Reading a nanobody interface on a cupin domain, one mutation at a time

A tyrosine on one of the target's strands gives this site its character: a broad aromatic ring, with a small alanine close by in the sequence and lysines on a neighboring stretch. A binder here has to deal with a flat apolar surface and positive charge side by side. The target is an (S)-ureidoglycine aminohydrolase cupin domain-containing protein from Pseudonocardia, and the stretch shown may be only one domain of it. Cupins are built around a barrel of beta strands. The binder is a nanobody, a single antibody domain that makes contact mostly through three loops, CDR1, CDR2 and CDR3.

The structures are models, and every effect on binding described here is read from a computed interface score, with no experiment behind it. Whether any of these designs really binds is unknown.

Target sequence: MSQLLGNAFSAELDWKPKTPTLRTGARYLDSLTADTAVDVWGAEVGEYEGVTADEIFVVLEGKAEVTFHRTGETIVIGPGDIVRLFAGDTDTWRTIETIRKVSFYVPPVESGS

Starting nanobody sequence: EVQLVESGGGQVETGGSLRLSCQASGSLFRISFVAWFRQRPGKEREFVATIPPRGGSTTYGSSVKGRFTISRDNAKSTVYLQMNSLKPEDTAVYYCYARYYSEDSWGQGTQVTVSS

Backbone model:
């Protein structure tokens, strides 16, 4: 059934410490299929490391640099940017202005069959 | 927060098989991507396999594809790694990892040793 899932700008995030000096926050909106989900995510100014998932996200607010460890590539992201992440890598997020993004978790790309 | 405990590690001969288990606790397991990583001696931690929250399409590191199979039983809050055709190069500490929202959890690791 079609429904309104929420508002990505106003969703209240559940903020928790990620490092001793910064928090990240999330709000789960829905699970669309076995492999898909939607959440809203935020990160305070600072730096932390994470593990990538299969997702597409749209940045709504803020600014960050993201370095992908497998390639060493760094991208700079801000409002309106759309990013596709693939599971199986690690990254470093350097948040310059508090980030808010909406994320769509998607099925993994089939590898080497 | 999801807590993870690995089991099933041990010593096995080349060509043998092992099945690792990752027992999860906490209500967020059902929405977690779960992965296995490993750290070989003197190496950085590397990706092994991942499975989406409800199963479905799995992904494998190139060095293990075709030999390892990840699966999950959400009713038992457990993820498995079936490791077949083991090689000495598979000797490592194997870590279970869960990601839910922007948060993650790591297990303590379980040692796998493959003798020649």
């Amino acid at each position: 059934m079609s429904q309104l899932l929420g508002n990505a700008f106003s969703a209240e995030l559940d903020w928790k410490p990620k490092t001793p000096t910064l928090r990240t926050g999330a709000r789960y909106l829905d699970s669309l299929t076995a492999d898909t989900a939607v959440d809203v995510w935020g990160a305070e100014v600072g730096e932390y490391e994470g593990v990538t998932a299969d997702e597409i996200f749209v940045v709504l607010e803020g600014k960050a640099e993201v370095t992908f460890h497998r390639t060493g590539e760094t991208i700079v992201i801000g409002p309106g940017d759309i990013v596709r992440l693939f599971a199986g890598d690690t990254d470093t997020w350097r948040t310059i202005e508090t980030i808010r993004k909406v994320s769509f978790y998607v099925p993994p790309v089939e590898s080497g069959s | 927060e999801v807590q993870l405990v690995e089991s099933g590690g041990g010593q096995v001969e080349t060509g043998g098989s092992l099945r690792l288990s990752c027992q999860a606790s906490g209500s967020l397991f059902r929405i977690s991507f779960v992965a296995w990583f490993r750290q070989r001696p003197g190496k950085e931690r590397e990706f092994v396999a991942t499975i989406p929250p409800r199963g479905g399409s799995t992904t494998y590191g190139s060095s293990v594809k075709g030999r390892f199979t990840i699966s999950r039983d959400n009713a038992k809050s457990t993820v498995y790694l079936q490791m077949n055709s083991l090689k000495p190069e598979d000797t490592a500490v194997y870590y279970c990892y869960a990601r839910y929202y922007s948060e993650d959890s790591w297990g303590q690791g379980t040692q796998v040793t493959v003798s020649s």

Residues are numbered sequentially along each chain, not by an antibody scheme. The tyrosine is the target's Tyr28. In the starting model, the binder's Tyr101, in CDR3, rests against it and also meets the target's Ala26 and Asp39. Nearby in CDR3, Ser102 hydrogen-bonds to the target's Trp41, and Asp104 forms a salt bridge with the target's Lys18. Tyr97 lies against the target's Val51, and CDR1 contributes Phe33, which touches the target's Tyr105. CDR2 covers another edge, where Arg54 meets the target's Ser31 and Ala34, and Ser57 meets Pro108. This design is the first running best.

The first mutant is Gly56→Phe + Ser102→Arg, one mutation in CDR2 and one in CDR3. The predicted effect is negative, and the starting design remains the running best. Gly56 only grazes the target's Asp35, while Ser102 both touches and hydrogen-bonds to Trp41. The new side chains cannot be placed reliably in the model. Each is far larger than the one it replaces, so crowding is a plausible reason, but the pair cannot be separated.

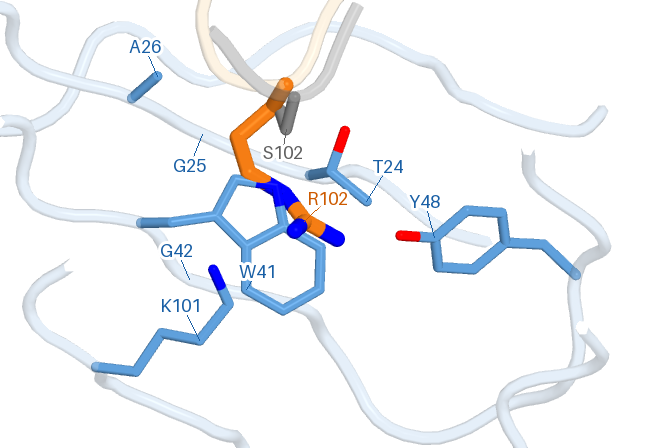
Close-up of Ser102→Arg laid onto the earlier design's pose, with the old side chain gray, the new one orange, and the target's Thr24, Gly25, Ala26, Trp41, Gly42, Tyr48 and Lys101 blue. Dashes in these pictures mark polar contacts in a single prediction; a bond that most other predictions lack is treated as absent in the text.

The next mutant is Asp104→Glu in CDR3. The predicted effect is neutral, and the running best stands. Asp104 is the partner of the target's Lys18. Glutamate carries the same negative charge on a longer side chain, but its position in the model is too uncertain to say whether the salt bridge survives.

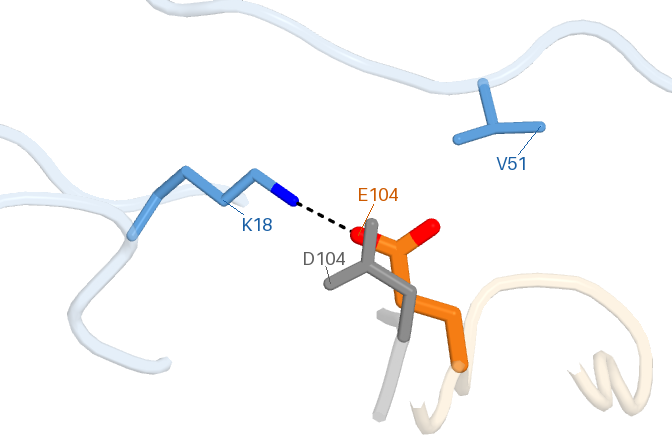
Close-up of Asp104→Glu with the target's Lys18 and Val51.

Arg54→Glu, in CDR2, reverses a charge. It is expected neither to help nor to hurt, so the running best is unchanged. Arg54's hydrogen bond to the target's Ser31 and its contact with Ala34 both disappear, and Glu54 makes no lasting contact of its own. The binder shifts: Phe37 now reaches the target's Thr90 and Trp106 reaches Val51, while Ser102 no longer rests against Trp41. The new apolar contacts may offset what is lost.

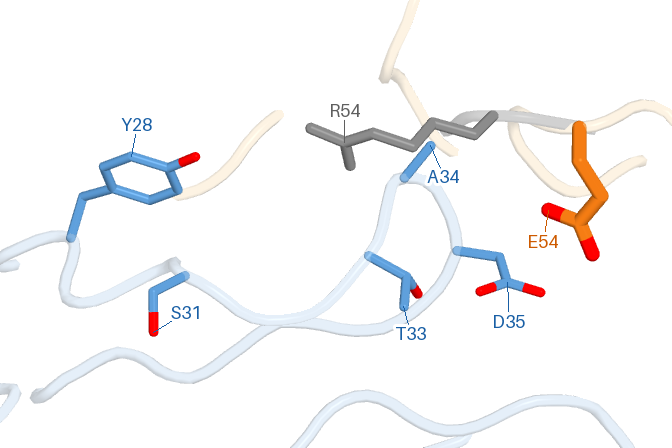
Close-up of Arg54→Glu with the target's Tyr28, Ser31, Thr33, Ala34 and Asp35.

Arg54→Lys keeps the positive charge at the same CDR2 position. Again the predicted effect is about nil, and the mutation is not carried forward. Lys54 still lies against the target's Ala34 but lacks the hydrogen bond to Ser31. The binder shifts here too, with the same gains at Phe37 and Trp106. Since lysine and glutamate fare alike, the charge at this position probably matters little in this background.

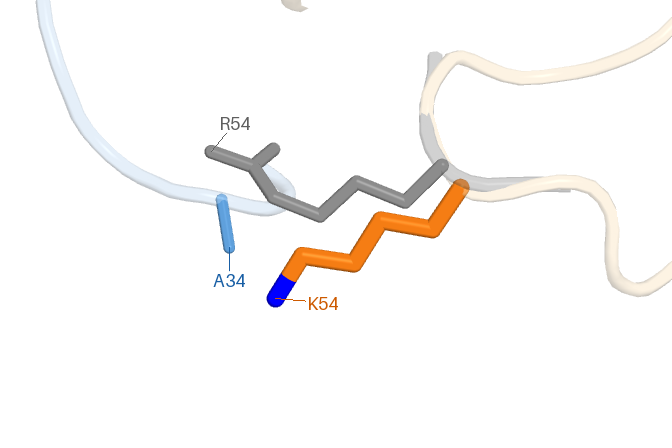
Close-up of Arg54→Lys, the old binder laid onto the new pose, with the target's Ala34.

The next mutant combines Arg54→Lys + Ser57→Thr in CDR2 with Tyr101→Phe in CDR3. The predicted effect is positive, and this mutant becomes the running best. Thr57 keeps the contact with the target's Pro108. Phe101 stays against Tyr28 but gives up Ala26 and Asp39. Elsewhere, Phe33 gains Val51, Phe37 gains Thr90, and the side chain of Ser102 leaves Trp41 and hydrogen-bonds to the backbone of Asp14. Losing a polar hydroxyl may suit Phe101 against an aromatic ring. Lysine at 54 is neutral by itself, but the trio does not show whether position 57, position 101 or the combination brings the gain.

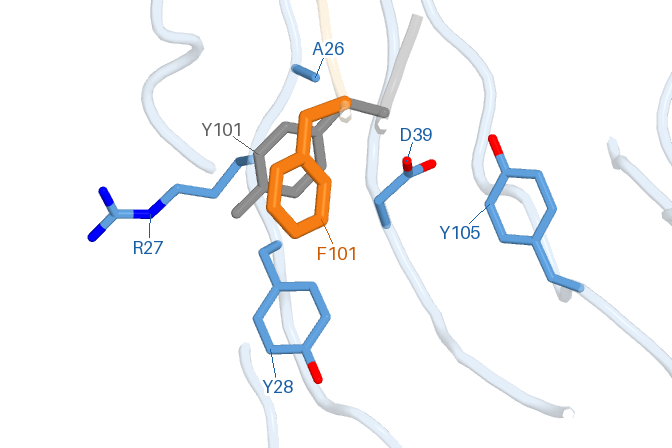
Close-up of Tyr101→Phe with the target's Ala26, Arg27, Tyr28, Asp39 and Tyr105.

Glu103→Asp shortens an acidic side chain in CDR3. No real change is predicted, and the running best keeps its glutamate. Both residues lie against the target's Lys16. The negative charge beside a lysine is preserved, which plausibly explains the even result.

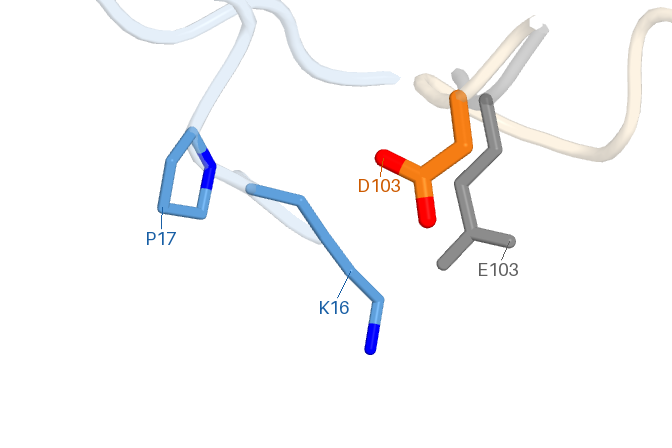
Close-up of Glu103→Asp with the target's Lys16 and Pro17.

Phe29→Leu + Ile31→Leu changes two apolar residues in CDR1. Together they are expected to help, and the mutant becomes the running best. Neither position has a steady contact with the target before or after, and the one listed change is a loss, the hydrogen bond from Ser102 to the backbone of Asp14. The contacts therefore do not explain the gain, nor can it be divided between the two leucines.

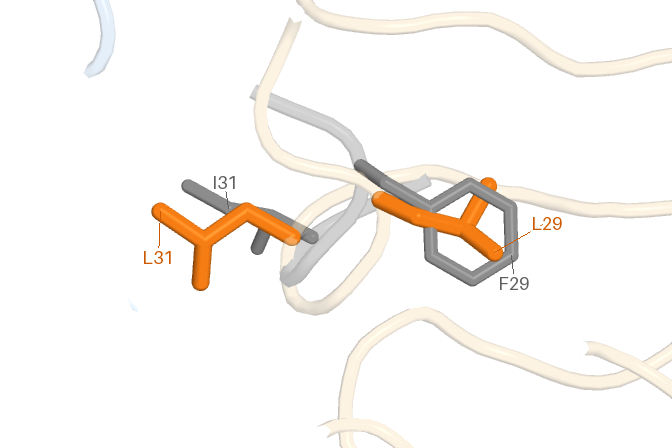
Close-up of Phe29→Leu and Ile31→Leu, with no target residue near enough to be drawn.

Asp104→Glu now returns in the improved background. This time the predicted effect is strongly negative, and Asp104 stays. Glu104 keeps the salt bridge with the target's Lys18, and the neighboring Glu103 even gains one with Lys16. By contacts alone this should look sound, so they do not explain the loss. The same mutation is neutral in the starting design, which shows how far a predicted effect can depend on its surroundings.

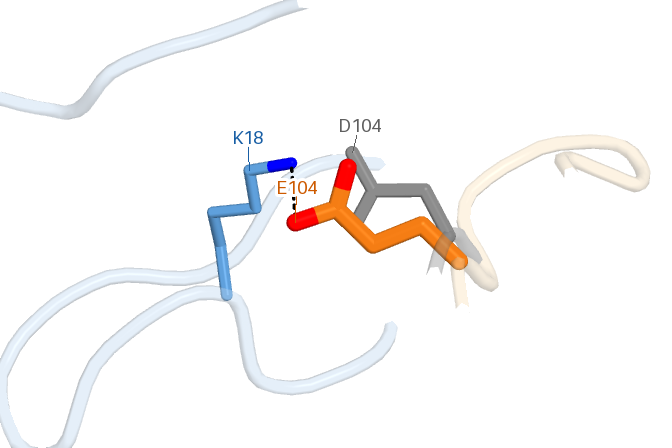
Close-up of Asp104→Glu in the later background with the target's Lys18.

Phe101→Met revisits the CDR3 residue that faces Tyr28. The predicted effect is positive, and the methionine is carried forward in a new running best. Phe101 touches only the target's Tyr28, whereas Met101 touches both Tyr28 and Ala26. A slimmer apolar side chain may fit better between a large ring and a small alanine. Because this is a single mutation, the gain belongs to it.

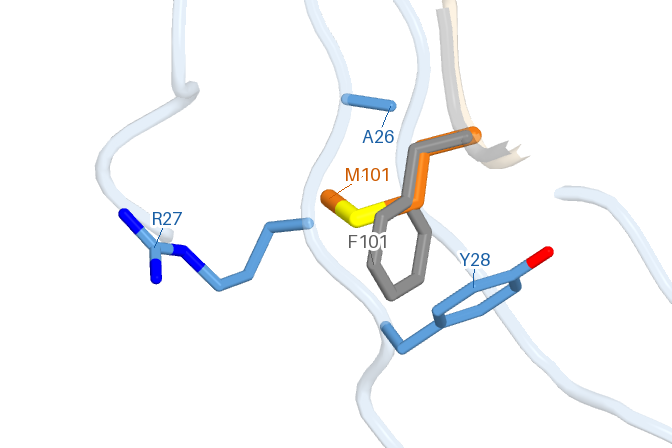
Close-up of Phe101→Met with the target's Ala26, Arg27 and Tyr28.

Tyr97→Met + Met101→Ile alters two CDR3 positions. The pair is expected to hurt badly, and neither is kept. Met97 still lies against the target's Val51, but Ile101 holds only Ala26 and loses Tyr28. Phe33 also loses Val51, Phe37 loses Thr90, and Glu103 loses Lys16. Isoleucine's shorter reach may contribute, though the damage cannot be assigned to one mutation.

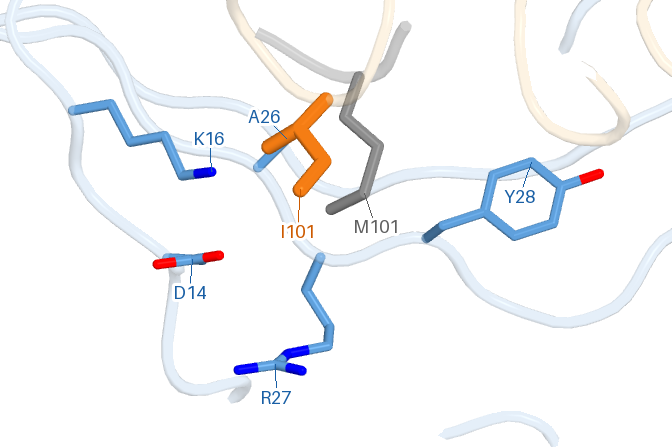
Close-up of Met101→Ile with the target's Asp14, Lys16, Ala26, Arg27 and Tyr28.

The next mutant carries Leu28→Ile in CDR1, Pro52→Ala in CDR2 and Met101→Phe in CDR3. A large negative effect is predicted, so the running best is unchanged. Position 28 has no steady contact either way. Pro52 grazes the target's Ala34 and Asp35, and Ala52 reaches neither. Phe101 returns to Tyr28 alone, dropping Ala26. Glu103 gains a salt bridge with Lys16, but a backbone hydrogen bond from Thr57 to Asp35 is lost, as is one from the Ser102 side chain to the backbone of Thr24. Undoing the favorable methionine probably costs something, while the share of the other two mutations is unknown.

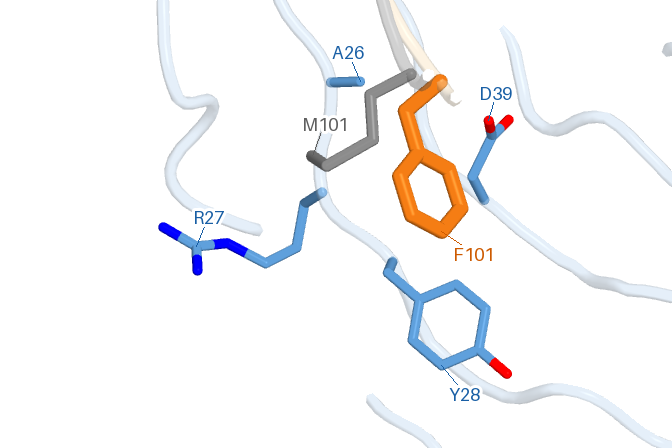
Close-up of Met101→Phe with the target's Ala26, Arg27, Tyr28 and Asp39.

Thr57→Ile + Ser102→Glu pairs a CDR2 mutation with one in CDR3. The predicted effect is heavily negative, and both are dropped. Thr57 makes two kinds of hydrogen bond to the target's Asp35, one of them from its backbone. Ile57 keeps that one and the contact with Pro108 but loses the other, plausibly because isoleucine has no hydroxyl. In the running best, Ser102 hydrogen-bonds to Thr24 through its backbone and to Thr24's backbone through its side chain. Glu102 replaces these with hydrogen bonds to Thr24 and Trp41. The two effects remain entangled.

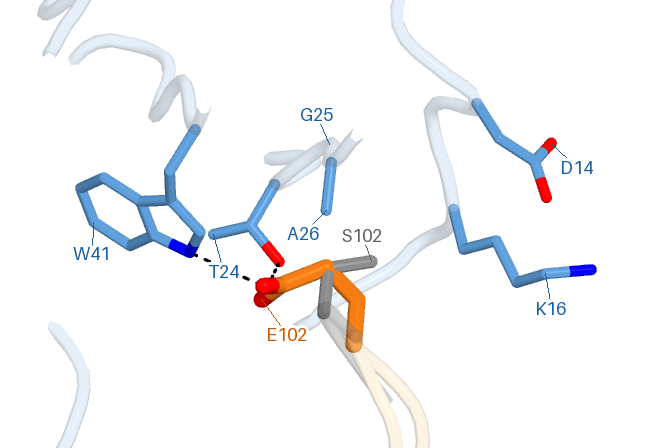
Close-up of Ser102→Glu with the target's Asp14, Lys16, Thr24, Gly25, Ala26 and Trp41.

Phe33→Ile + Tyr97→His + Ser102→Glu touches CDR1 once and CDR3 twice. Together they are expected to hurt severely, and the running best stands. Ile33 trades the target's Val51 and Ala53 for Tyr105, while His97 keeps Val51. Glu102 abandons Thr24 and Gly25 for Trp41, a salt bridge with Lys101 and a hydrogen bond to Tyr105. It also sits near the target's Asp39 and Glu55, and repulsion between like charges is a likely cost. No single mutation can be blamed.

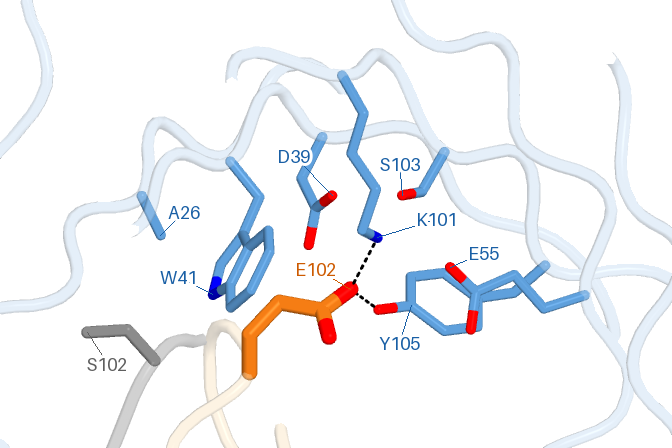
Close-up of Ser102→Glu in the triple mutant with the target's Ala26, Asp39, Trp41, Glu55, Lys101, Ser103 and Tyr105.

Phe33→Val + Tyr100→Lys changes one aromatic residue in CDR1 and another in CDR3. The predicted effect is negative, and both aromatics are retained. Val33 keeps the target's Val51 but exchanges Ala53 for Ala87. Tyr100 rests against Tyr28, whereas Lys100 merely brushes Ala34. Giving up an aromatic ring beside Tyr28 may be part of the cost, but the binder also settles in a different pose, which clouds any finer reading.

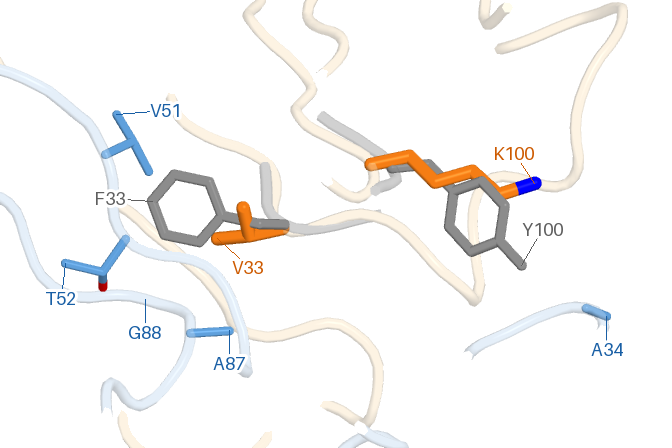
Close-up of Phe33→Val and Tyr100→Lys, the old binder laid onto the new pose, with the target's Ala34, Val51, Thr52, Ala87 and Gly88.

Gly56→Ile tests a CDR2 position by itself. It is expected to hurt, and the glycine stays. Gly56 only skims the target's Ala34 and Asp35, whereas Ile56 lies firmly against both. More contact is therefore not automatically better. A bulky apolar side chain beside a charged aspartate is a plausible mismatch.

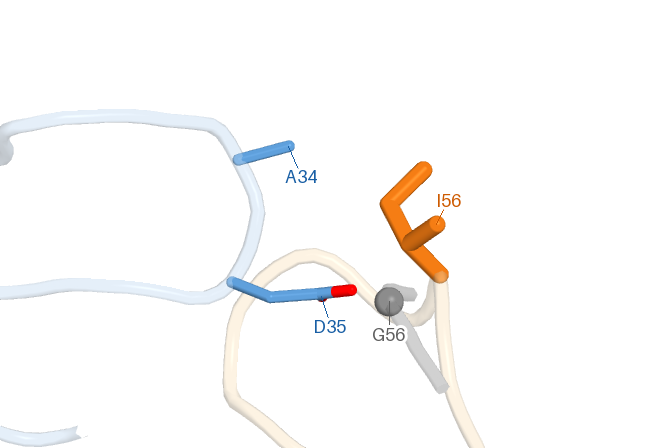
Close-up of Gly56→Ile with the target's Ala34 and Asp35.

Thr57→Val + Thr59→Asn changes two CDR2 residues. The predicted effect is strongly negative, and neither is adopted. Val57 keeps its backbone hydrogen bond to the target's Asp35 and touches Asp35 and Pro108, but the second hydrogen bond is gone, as expected for a side chain without a hydroxyl. Asn59 makes fuller contact with Pro108, which Thr59 only brushes. That added contact does not rescue the pair, and the cost cannot be split between them.

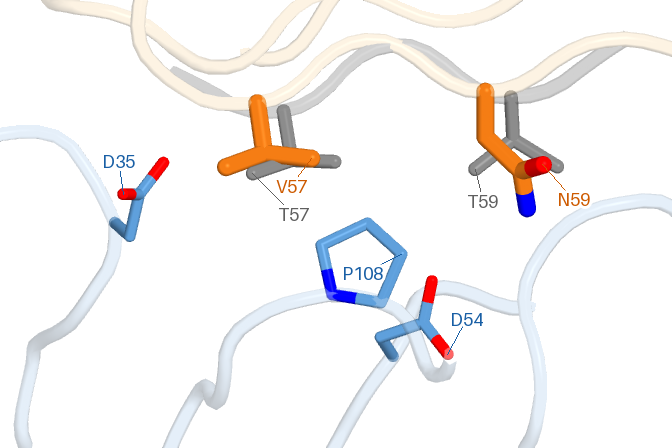
Close-up of Thr57→Val and Thr59→Asn with the target's Asp35, Asp54 and Pro108.

Pro52→Ala + Tyr97→Trp joins a CDR2 mutation to one in CDR3. A large loss is predicted, and the running best is unchanged. Before the mutations, Pro52 skims the target's Ala34 and Asp35, and Tyr97 lies against Val51. Neither replacement can be placed dependably in the model, so the contacts offer no explanation.

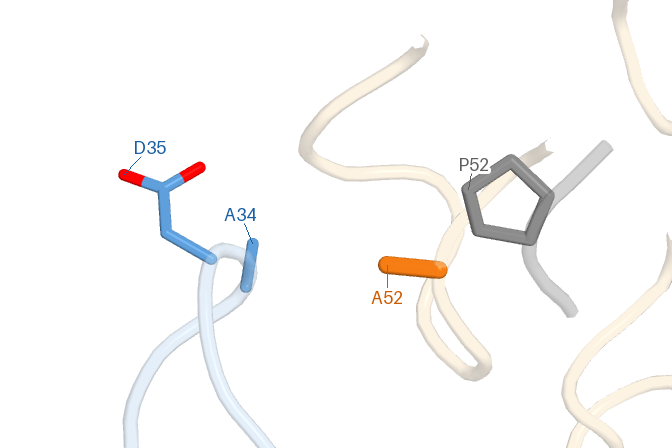
Close-up of Pro52→Ala with the target's Ala34 and Asp35.

Tyr97→Asp isolates the CDR3 position facing Val51. It is expected to hurt greatly, and the tyrosine is retained. Asp97 still touches the target's Val51, but the binder shifts. Phe33 leaves Val51 and Ala53 for Tyr105, and Ser102 loses its backbone hydrogen bond to Thr24. A salt bridge from Arg99 to Glu55 and a hydrogen bond from Ser102 to Asp39 do not make up for this. A small charged side chain is probably a poor match for an apolar valine.

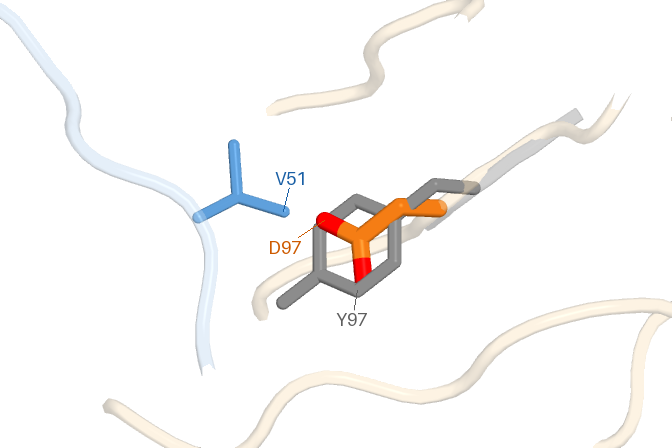
Close-up of Tyr97→Asp with the target's Val51.

The overall best is therefore the design that first carries Met101. It differs from the start by Phe29→Leu, Ile31→Leu, Arg54→Lys, Ser57→Thr and Tyr101→Met. Its predicted improvement over the start is large, and its modelled interface is held with moderate confidence.

Best nanobody sequence: EVQLVESGGGQVETGGSLRLSCQASGSLLRLSFVAWFRQRPGKEREFVATIPPKGGTTTYGSSVKGRFTISRDNAKSTVYLQMNSLKPEDTAVYYCYARYMSEDSWGQGTQVTVSS

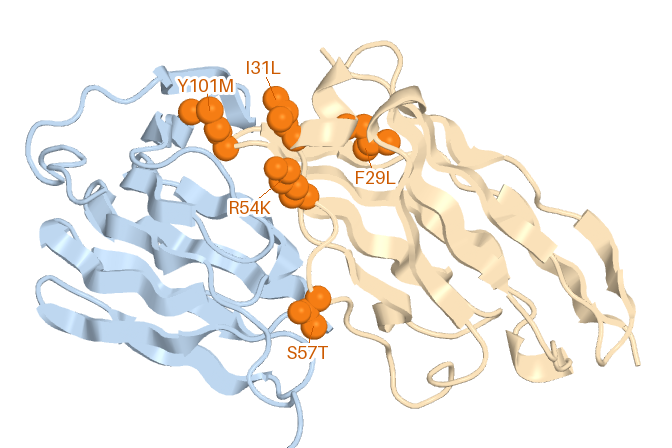
The whole complex, target pale blue and binder pale orange, with the side chains that differ from the start as orange spheres.

What this target wants, as far as the predictions show, is a CDR3 that meets Tyr28 and Ala26 with apolar side chains and the lysines with acids. At position 101, methionine is favored over phenylalanine in a direct comparison; isoleucine appears only in a pair that does badly. Tyr100 adds an aromatic contact with Tyr28, and its one replacement, lysine, comes in an unfavorable pair. At position 97, facing Val51, the predictions favor tyrosine. Aspartate alone is very costly there, and methionine, histidine and tryptophan all occur in mutants that lose heavily.

Position 102 favors a small polar serine near Thr24 and Gly25. Arginine and glutamate both appear only in losing combinations, so avoiding large charged side chains there is sensible but not proven. Asp104 suits Lys18, and lengthening it is risky in the improved background. Position 103 needs an acid near Lys16, with aspartate and glutamate about equal when compared.

In CDR2, threonine at 57 is favored for its hydrogen bonds to Asp35 and its contact with Pro108; valine and isoleucine both appear in poor pairs. Glycine at 56 is best left small, since isoleucine alone hurts. Proline at 52 is prudent to keep, although alanine is never tested alone. Position 54 looks tolerant, at least in the starting design. In CDR1, phenylalanine at 33 is the safer choice beside Val51 and Ala53, while leucines at 29 and 31 are favored together for reasons the contacts do not reveal.

The broader lesson is to judge a contact by its chemistry and its setting, not by its mere presence: a kept salt bridge or a fuller contact can still accompany a worse prediction.